Target: translation initiation factor from Bacteroidota (possibly a single domain of it).

Target sequence: MKKKKRITIYTDEPEYNQENEAQDLSPAEQNLFVCLDKKNRGGKVVTLVQRFVGSDEEIESLCKSLKQFCGVGGSVKDQEIIIQGDQRDKISTFLTKKKYPHKVR

Starting binder sequence: PSIEERKNIRRMLEVLLRNFLRKMRKKLRQMRIARKSFREILKELIAEGDEEQIRELRRQYRGLMRKIMRKMFEEFRRFVRNARLILQ

Predicted structure:
């Protein structure tokens, strides 16, 4: 038994997810900024990793690695990595090992 | 800042801009595809004389266009913010 079709405007094609990705920055070409953020968090703190330049896939991959290394939760928002707690030391250790230039504040 | 730091900053901004423009082109493609879909469906509904569905289609189309344009503006704000962080 067939239902009457709902009206649906398509916005995607099957091949639409292919991207013409240009050359990405190497880790050595980044200049990351690691800092604490307490604003609007009810006294709790997160560690931000800022100034990352790359694809959404790259920053999500870095975030996943940092969460795993630090053993805490985190996410990506507005091309920034947000890691729960004060993880500056662990994040700096990880970034140094992976050859990401960075500053910690 | 050193000459090397300035070259690195320029390259970071170039890649950031390129990625932003790629995202904008993706949204513009979405708008073109939606317009084609809208016109095709509208043509069928007019042939059927179904005025209620025509009004619903137009409402969906307007909402979709506003949503896509809002997301483009959000990407622009994100681009500006991240460029400022690089220049800091």
């Amino acid at each position: 038994m067939k239902k009457k079709k709902r009206i649906t405007i398509y916005t995607d094609e099957p091949e639409y997810n292919q991207e013409n990705e240009a050359q990405d920055l190497s880790p050595a070409e980044q200049n990351l900024f690691v800092c604490l953020d307490k604003k609007n968090r009810g006294g709790k703190v997160v560690t931000l990793v800022q100034r990352f330049v790359g694809s959404d896939e790259e920053i999500e991959s870095l975030c996943k690695s940092l969460k795993q290394f630090c053993g805490v939760g985190g996410s990506v928002k507005d091309q920034e990595i947000i890691i729960q707690g004060d993880q500056r030391d662990k994040i700096s250790t990880f970034l140094t090992k992976k050859k990401y230039p960075h500053k910690v504040r | 800042p050193s000459i090397e730091e300035r070259k690195n900053i320029r390259r970071m901004l170039e890649v950031l801009l390129r990625n932003f423009l790629r995202k904008m082109r993706k949204k513009l493609r979405q708008m073109r595809i939606a317009r084609k879909s809208f016109r095709e469906i509208l043509k069928e509904l007019i042939a059927e004389g179904d005025e209620e569905q025509i009004r619903e289609l137009r409402r969906q189309y307007r909402g979709l266009m506003r949503k896509i344009m809002r997301k483009m503006f959000e990407e622009f704000r994100r681009f500006v913010r991240n460029a400022r962080l690089i220049l800091q």

All structures and binding outcomes here are computed predictions, with no affinity measurements behind them.

Round 1 introduces p.Asn82Asp/p.Gln88Met, and the variant is predicted to bind far more weakly than the starting design. Binder Asn82, in helix 2, hydrogen-bonds to the backbone of target Asp78, while the binder's terminal Gln88 only grazes target Arg51. The variant cannot be placed reliably. Aspartate removes a hydrogen-bond donor and brings negative charge toward an acidic residue, a plausible cost, although the two substitutions are not separated. The starting sequence remains the working design.

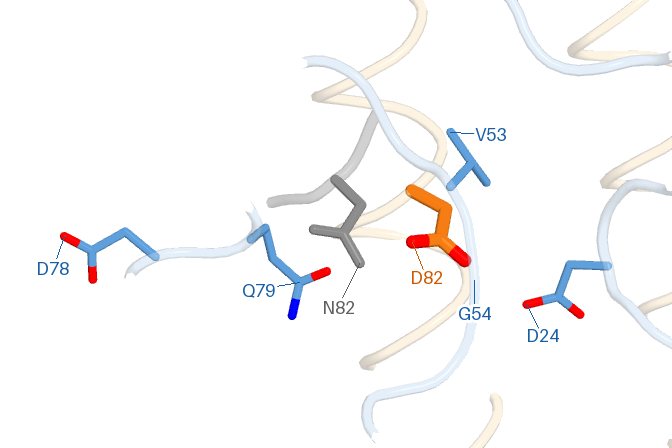
Binder p.Asn82Asp near target Asp78 and Gln79, with the old side chain in gray, the new one in orange and target residues in blue. Here and below, any dashes link polar atoms that lie close in one sampled model; the text follows the consensus of the predictions, so the two can differ.

In round 2, p.Tyr61Leu/p.Ile86Glu is predicted to destabilize the complex severely and is dropped. Both original binder residues make hydrophobic contacts from helix 2, Tyr61 with target Ile9 and Ile86 with target Val53. No dependable arrangement emerges for the variant. Placing a carboxylate against valine is a likely penalty, though the smaller side chain at position 61 may contribute.

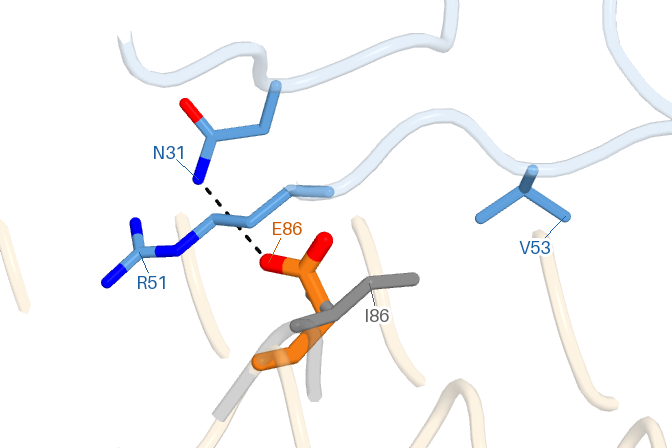
Binder p.Ile86Glu with target Asn31, Arg51 and Val53.

Round 3 tests p.Arg11Ile/p.Leu64Ala, giving much weaker predicted binding. In the working design, Arg11 of helix 1 lies against target Leu25 and Glu29 and forms a salt bridge with the latter, while binder Leu64 rests on target Ile9 and Thr11. The new contacts are uncertain, but isoleucine cannot keep the charge pair and alanine offers less packing surface. Either loss could matter, and neither substitution is kept.

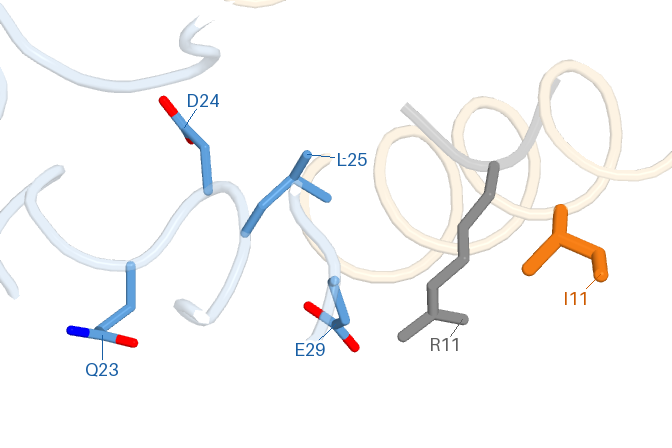
Binder p.Arg11Ile beside target Leu25 and Glu29.

With p.Arg11Ala/p.Ile33Val in round 4, the binder is again predicted to bind far more weakly, and the working design stands. Alanine removes the charge that pairs with target Glu29, and valine shortens a side chain that meets target Tyr10, Thr11 and Glu13. The variant's position on the target is unresolved. Losing arginine is the more drastic chemical change and the likelier cause, though it is not tested alone.

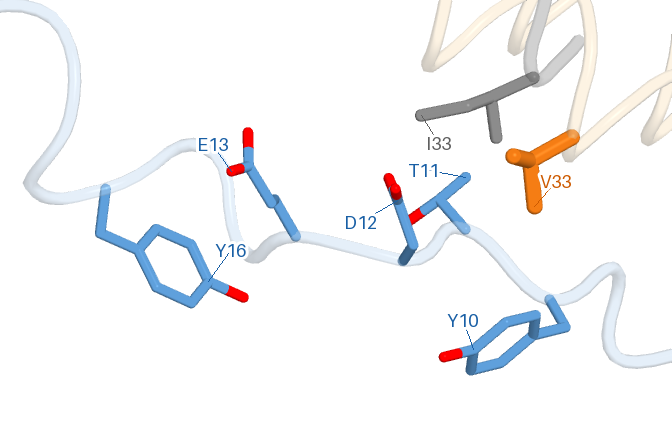
Binder p.Ile33Val with target Tyr10, Thr11 and Glu13.

Round 5 makes the single substitution p.Leu45Phe, which leaves predicted binding essentially unchanged. Phenylalanine lies against target Ile7 just as leucine does. Nearby, binder Gln60 gains contact with Ile7 as binder Gln53 loses it. The larger ring appears to redistribute packing without adding to it, so Leu45 stays.

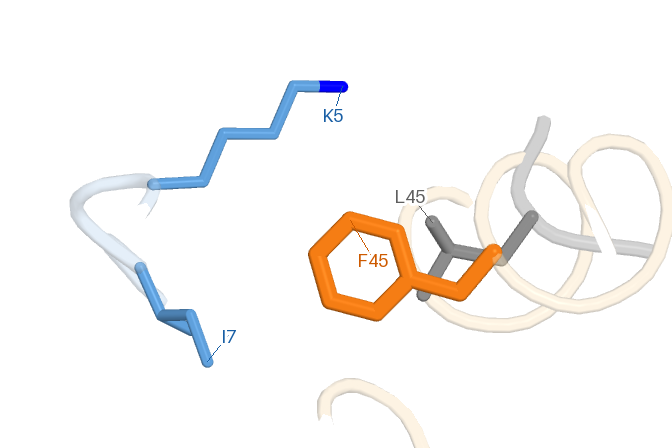
Binder p.Leu45Phe next to target Lys5 and Ile7.

The round 6 variant, p.Asn19Ala/p.Ala34Val, is predicted to bind more weakly and is set aside. Binder Asn19 has only marginal contact with target Glu21, Gly54 and Ser55, as does binder Ala34 with target Ile9, Tyr10 and Thr11. The variant has no trustworthy bound model, and these light contacts do not explain the decline.

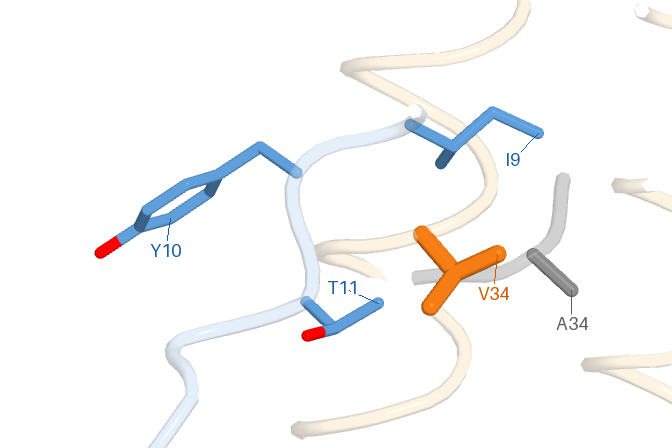
Binder p.Ala34Val with target Ile9, Tyr10 and Thr11.

In round 7, p.Asn8Lys is predicted to stabilize the complex. Binder Asn8, early in helix 1, scarcely reaches target Glu29 and Asn31. Lysine lies along target Glu29 and hydrogen-bonds to the backbone of the flanking Ala28 and Gln30. Its longer chain probably delivers a charged donor to carbonyl groups beyond the reach of asparagine. Because the substitution is made alone, the gain belongs to it, and Lys8 enters the working design.

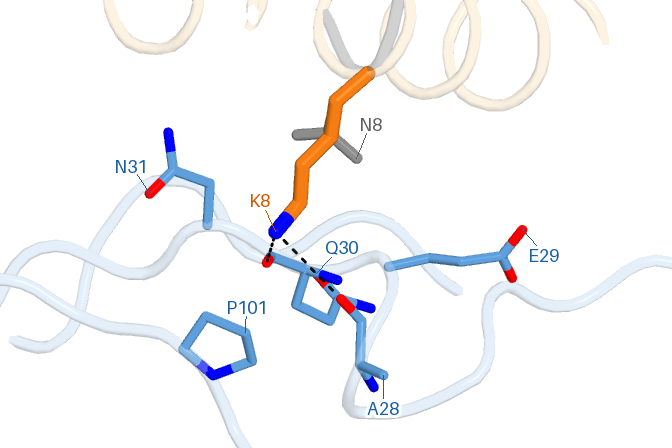
Binder p.Asn8Lys beside target Ala28, Glu29, Gln30 and Asn31.

Round 8 applies p.Leu85Phe/p.Gln88Glu, and predicted binding weakens sharply. Binder Leu85 sits against target Gln50 and uses its own backbone to hydrogen-bond with target Arg51, which binder Gln88 only brushes. The variant's binding geometry is uncertain. A bulkier ring could displace the end of helix 2 and its backbone bond, but an effect of the added terminal charge cannot be excluded. Both substitutions are discarded.

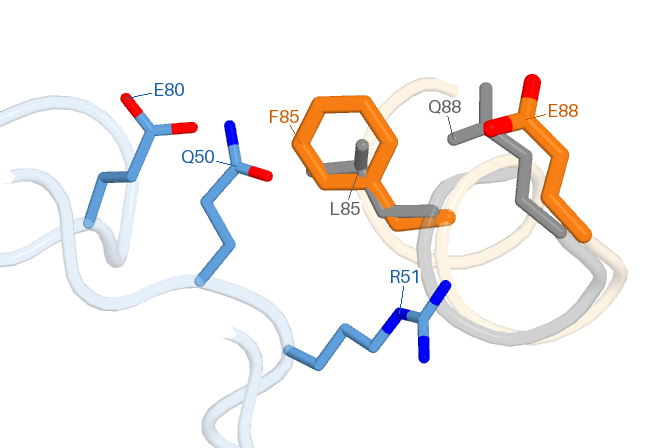
Binder p.Leu85Phe/p.Gln88Glu, overlaid on the earlier design's pose, with target Gln50, Arg51 and Glu80.

For round 9, p.Arg11Tyr/p.Arg29Tyr is predicted to destabilize the complex greatly and is not retained. Binder Arg11 contacts target Leu25 and pairs with Glu29, whereas binder Arg29 merely skims target Tyr16 and Glu19. No reliable model shows where the tyrosines lie. Isoleucine, alanine and tyrosine at position 11 all accompany large losses, which suggests that the salt bridge matters, although each comes with a second substitution.

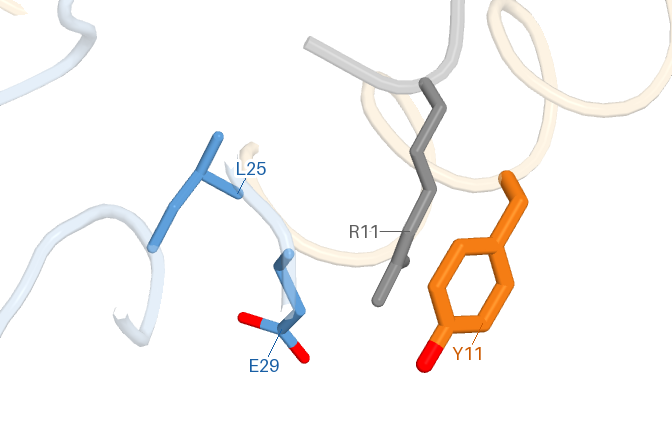
Binder p.Arg11Tyr with target Leu25 and Glu29.

Round 10 introduces p.Ile33Ala/p.Arg78Ile, and this variant is predicted to bind more tightly. Binder Ala33 keeps contact with target Thr11 and Glu13 but gives up Tyr10 and Asp12. At binder position 78, isoleucine forfeits the salt bridge to target Asp78 while lying against both Asp78 and Gln79. Elsewhere, target Lys5 gains a salt bridge with binder Glu48 and a contact with binder Gln53. The helices may settle more favorably against the target, but neither substitution can take sole credit. Both are carried forward.

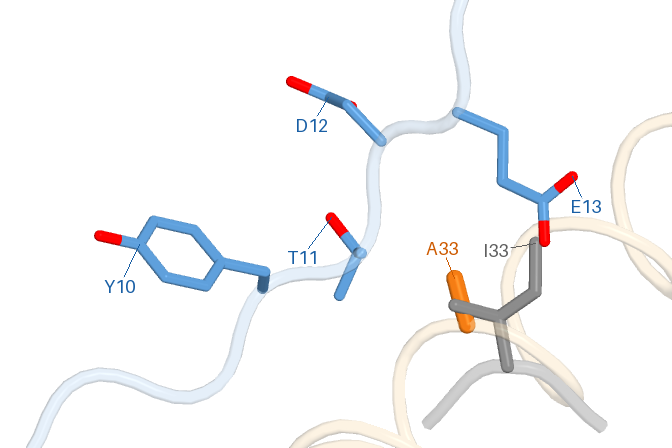
Binder p.Ile33Ala alongside target Tyr10, Thr11, Asp12 and Glu13.

In round 11, p.Met12Arg/p.Ala33Ser produces a large drop in predicted affinity, leaving the working design as it is. Binder Met12 nestles among target Leu25, Asn31 and Val53, and binder Ala33 meets target Thr11 and Glu13. The variant cannot be positioned with confidence. Burying arginine's charge in a largely hydrophobic patch is a reasonable explanation, and serine's lower helix propensity may add to the cost.

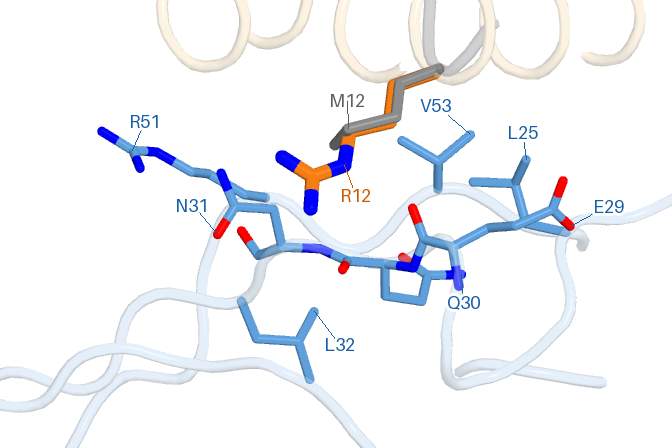
Binder p.Met12Arg, overlaid on the earlier design's pose, with target Leu25, Asn31 and Val53.

Round 12 combines p.Arg18His/p.Lys36Arg/p.Phe38Leu/p.Tyr61Pro, a set predicted to stabilize the complex. Binder Arg18 pairs with target Asp24 and hydrogen-bonds to the backbone of Ala22 and Gln23; histidine instead bonds to the backbone of target Glu21 and rests against Glu19 and Gln23. Alongside it, binder Val15 gains contact with target Gln23, and binder Asn19 meets target Ala22 and bonds to the Gln23 backbone. Binder Arg36 forms a salt bridge with target Glu13, where lysine has no consistent partner.

The other two substitutions reduce contact with target Ile9: binder Leu38 loses the faint touch of phenylalanine, and Pro61 hardly reaches it. Packing of binder Leu57 on target Ile9 and of binder Leu64 on target Thr11 also disappears, as does the bridge from binder Glu48 to target Lys5. The gains along helix 1 seem to outweigh these losses, and all four substitutions join the working design.

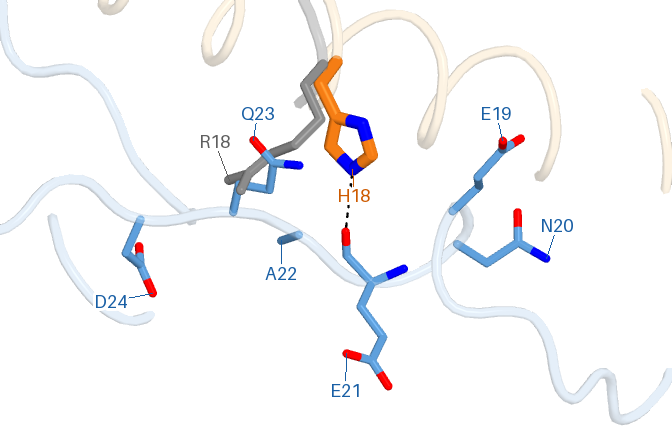
Binder p.Arg18His with the target segment from Glu19 to Asp24.

The round 13 variant, p.Val15Ser/p.Gln30Leu/p.Ile41Leu/p.Arg81His, is predicted to bind much more weakly and is rejected. Binder Val15 contacts target Gln23, Leu25 and Val53, binder Gln30 and Ile41 meet target Thr11 and Ile7 respectively, and binder Arg81 pairs with target Glu80. No credible bound arrangement results. A hydroxyl in the hydrophobic patch and loss of the salt bridge are both plausible causes, but the four effects cannot be separated.

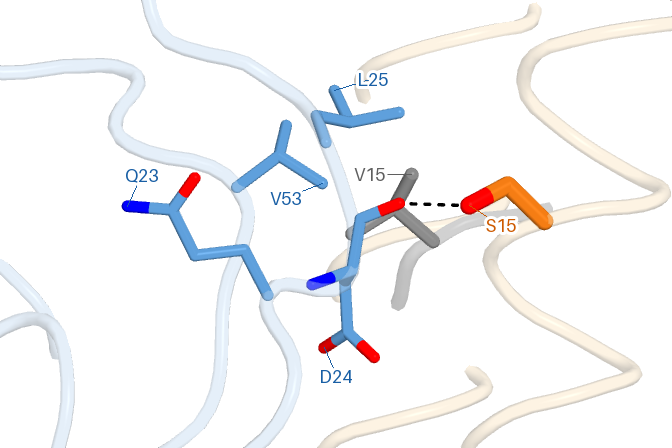
Binder p.Val15Ser near target Gln23, Leu25 and Val53.

Round 14 tests the reversion p.Leu38Phe, with no appreciable change in predicted stability. Binder Leu38 has no persistent target contact, and phenylalanine recovers only a glancing one with target Ile9. This position therefore probably contributes little to the gain in round 12. The working design keeps leucine.

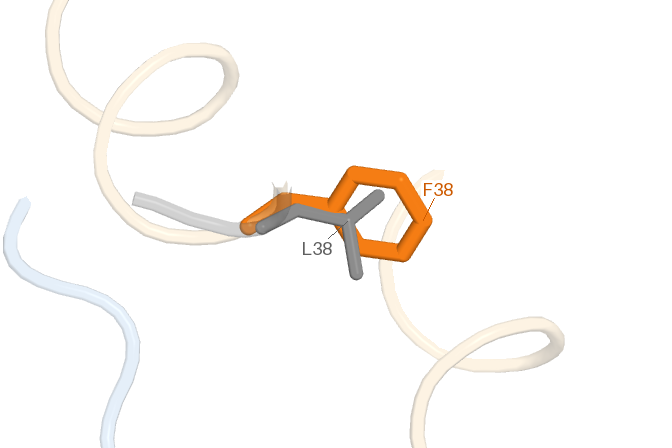
Binder p.Leu38Phe, with no target residue near enough to be drawn.

In round 15, p.Arg22Ala/p.Asn82Thr is predicted to bind about as tightly as the working design and is not adopted. Binder Arg22 lies across target Asn20, Glu21 and Ala22 and bonds to the Asn20 backbone; alanine retains only packing against Asn20. Binder Thr82 loses the hydrogen bond to the backbone of target Asp78, while binder Ile86 gains contact with target Arg51. Both hydrogen bonds appear dispensable here, so the loss in round 1 may owe more to the added charge or the accompanying substitution than to a missing bond.

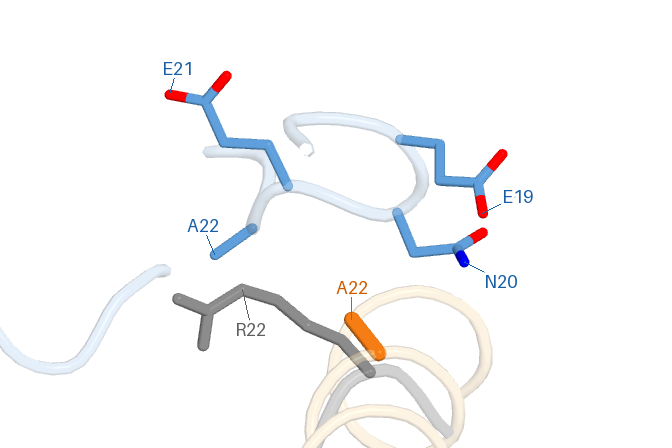
Binder p.Arg22Ala with target Asn20, Glu21 and Ala22.

Round 16 applies p.Arg22Ala/p.Pro61Tyr, and the binder is predicted to bind more tightly. Binder Ala22 again gives up arginine's hydrogen bond, this time resting on target Glu21. The restored Tyr61 lies against target Ile9, and binder Leu57 and Leu64 regain target Ile9 and Thr11 respectively, although a salt bridge between binder Arg29 and target Glu15 is lost. Replacing a helix-disrupting proline with a large aromatic residue is the likelier source of the gain, but it is not tested alone. Both substitutions are kept.

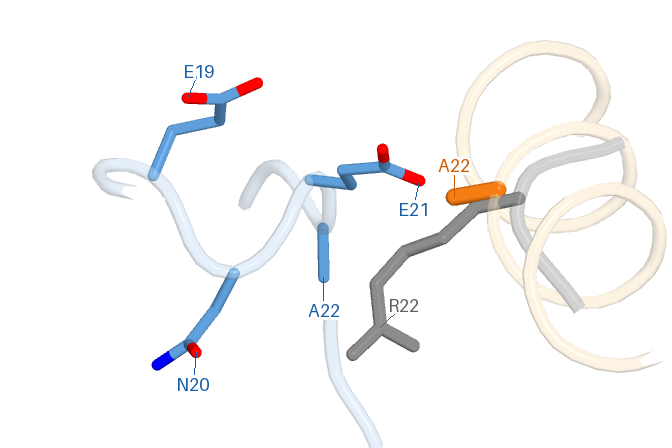
Binder p.Arg22Ala beside the target segment from Glu19 to Ala22.

With p.Gln60Leu in round 17, predicted affinity stays about level. Binder Gln60 lightly touches target Ile7, Thr8 and Ile9, whereas leucine makes firmer contact with Ile7. The added hydrophobic packing brings no evident benefit, for reasons the contacts do not reveal, and Gln60 remains.

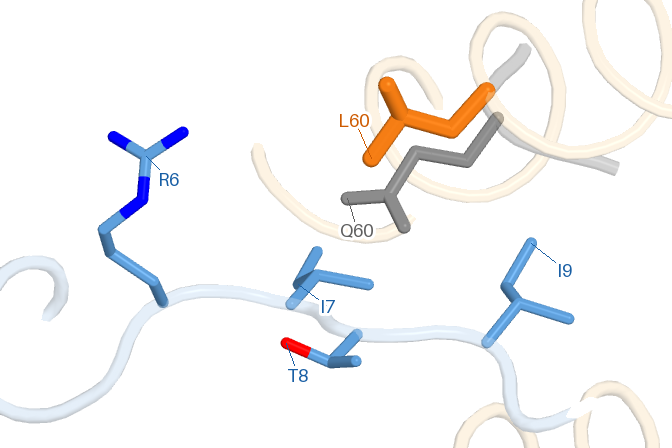
Binder p.Gln60Leu with target Ile7, Thr8 and Ile9.

The best design overall is that of round 16, which differs from the start by p.Asn8Lys/p.Arg18His/p.Arg22Ala/p.Ile33Ala/p.Lys36Arg/p.Phe38Leu/p.Arg78Ile. It is predicted to bind far more tightly than the starting design, and its interface is modelled with confidence.

Final binder sequence: PSIEERKKIRRMLEVLLHNFLAKMRKKLRQMRAARRSLREILKELIAEGDEEQIRELRRQYRGLMRKIMRKMFEEFRIFVRNARLILQ

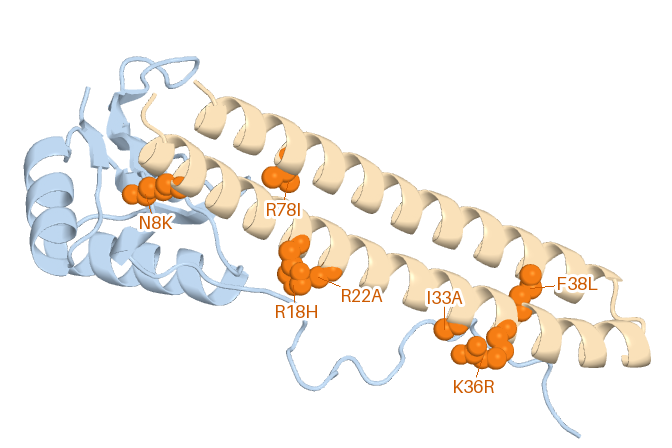
The whole final complex, with the target in pale blue, the binder in pale orange and side chains that differ from the start as orange spheres.

The predictions favor a binder that meets this target's acidic residues with long, positively charged side chains. Binder Lys8, the only gain traced to a single substitution, reaches the backbone around target Glu29, while binder Arg11 pairs with that glutamate. Binder Lys23, Arg36, Arg77 and Arg81 pair with target Asp56, Glu13, Asp78 and Glu80 respectively. Not every salt bridge is needed, since those from binder positions 18 and 78 are lost in improved variants.

Nonpolar side chains are favored at binder Met12 and Val15, facing the target patch of Leu25 and Val53. Binder Ile41, Leu57, Tyr61 and Leu64 likewise cover target Ile7, Ile9 and Thr11, and binder Leu85 sits against target Gln50. Polar His18, Asn19 and Ser37 in the binder hydrogen-bond to the backbone of the target's long N-terminal loop, and alanine suffices at binder positions 22 and 33.

The predictions disfavor replacing binder Arg11, putting charged or polar groups at positions 12, 15 or 86, placing an acid at 82 and enlarging Leu85, although each of these cautions rests on combined substitutions. Extra hydrophobic bulk at binder positions 38, 45 or 60 is tolerated but brings no predicted gain.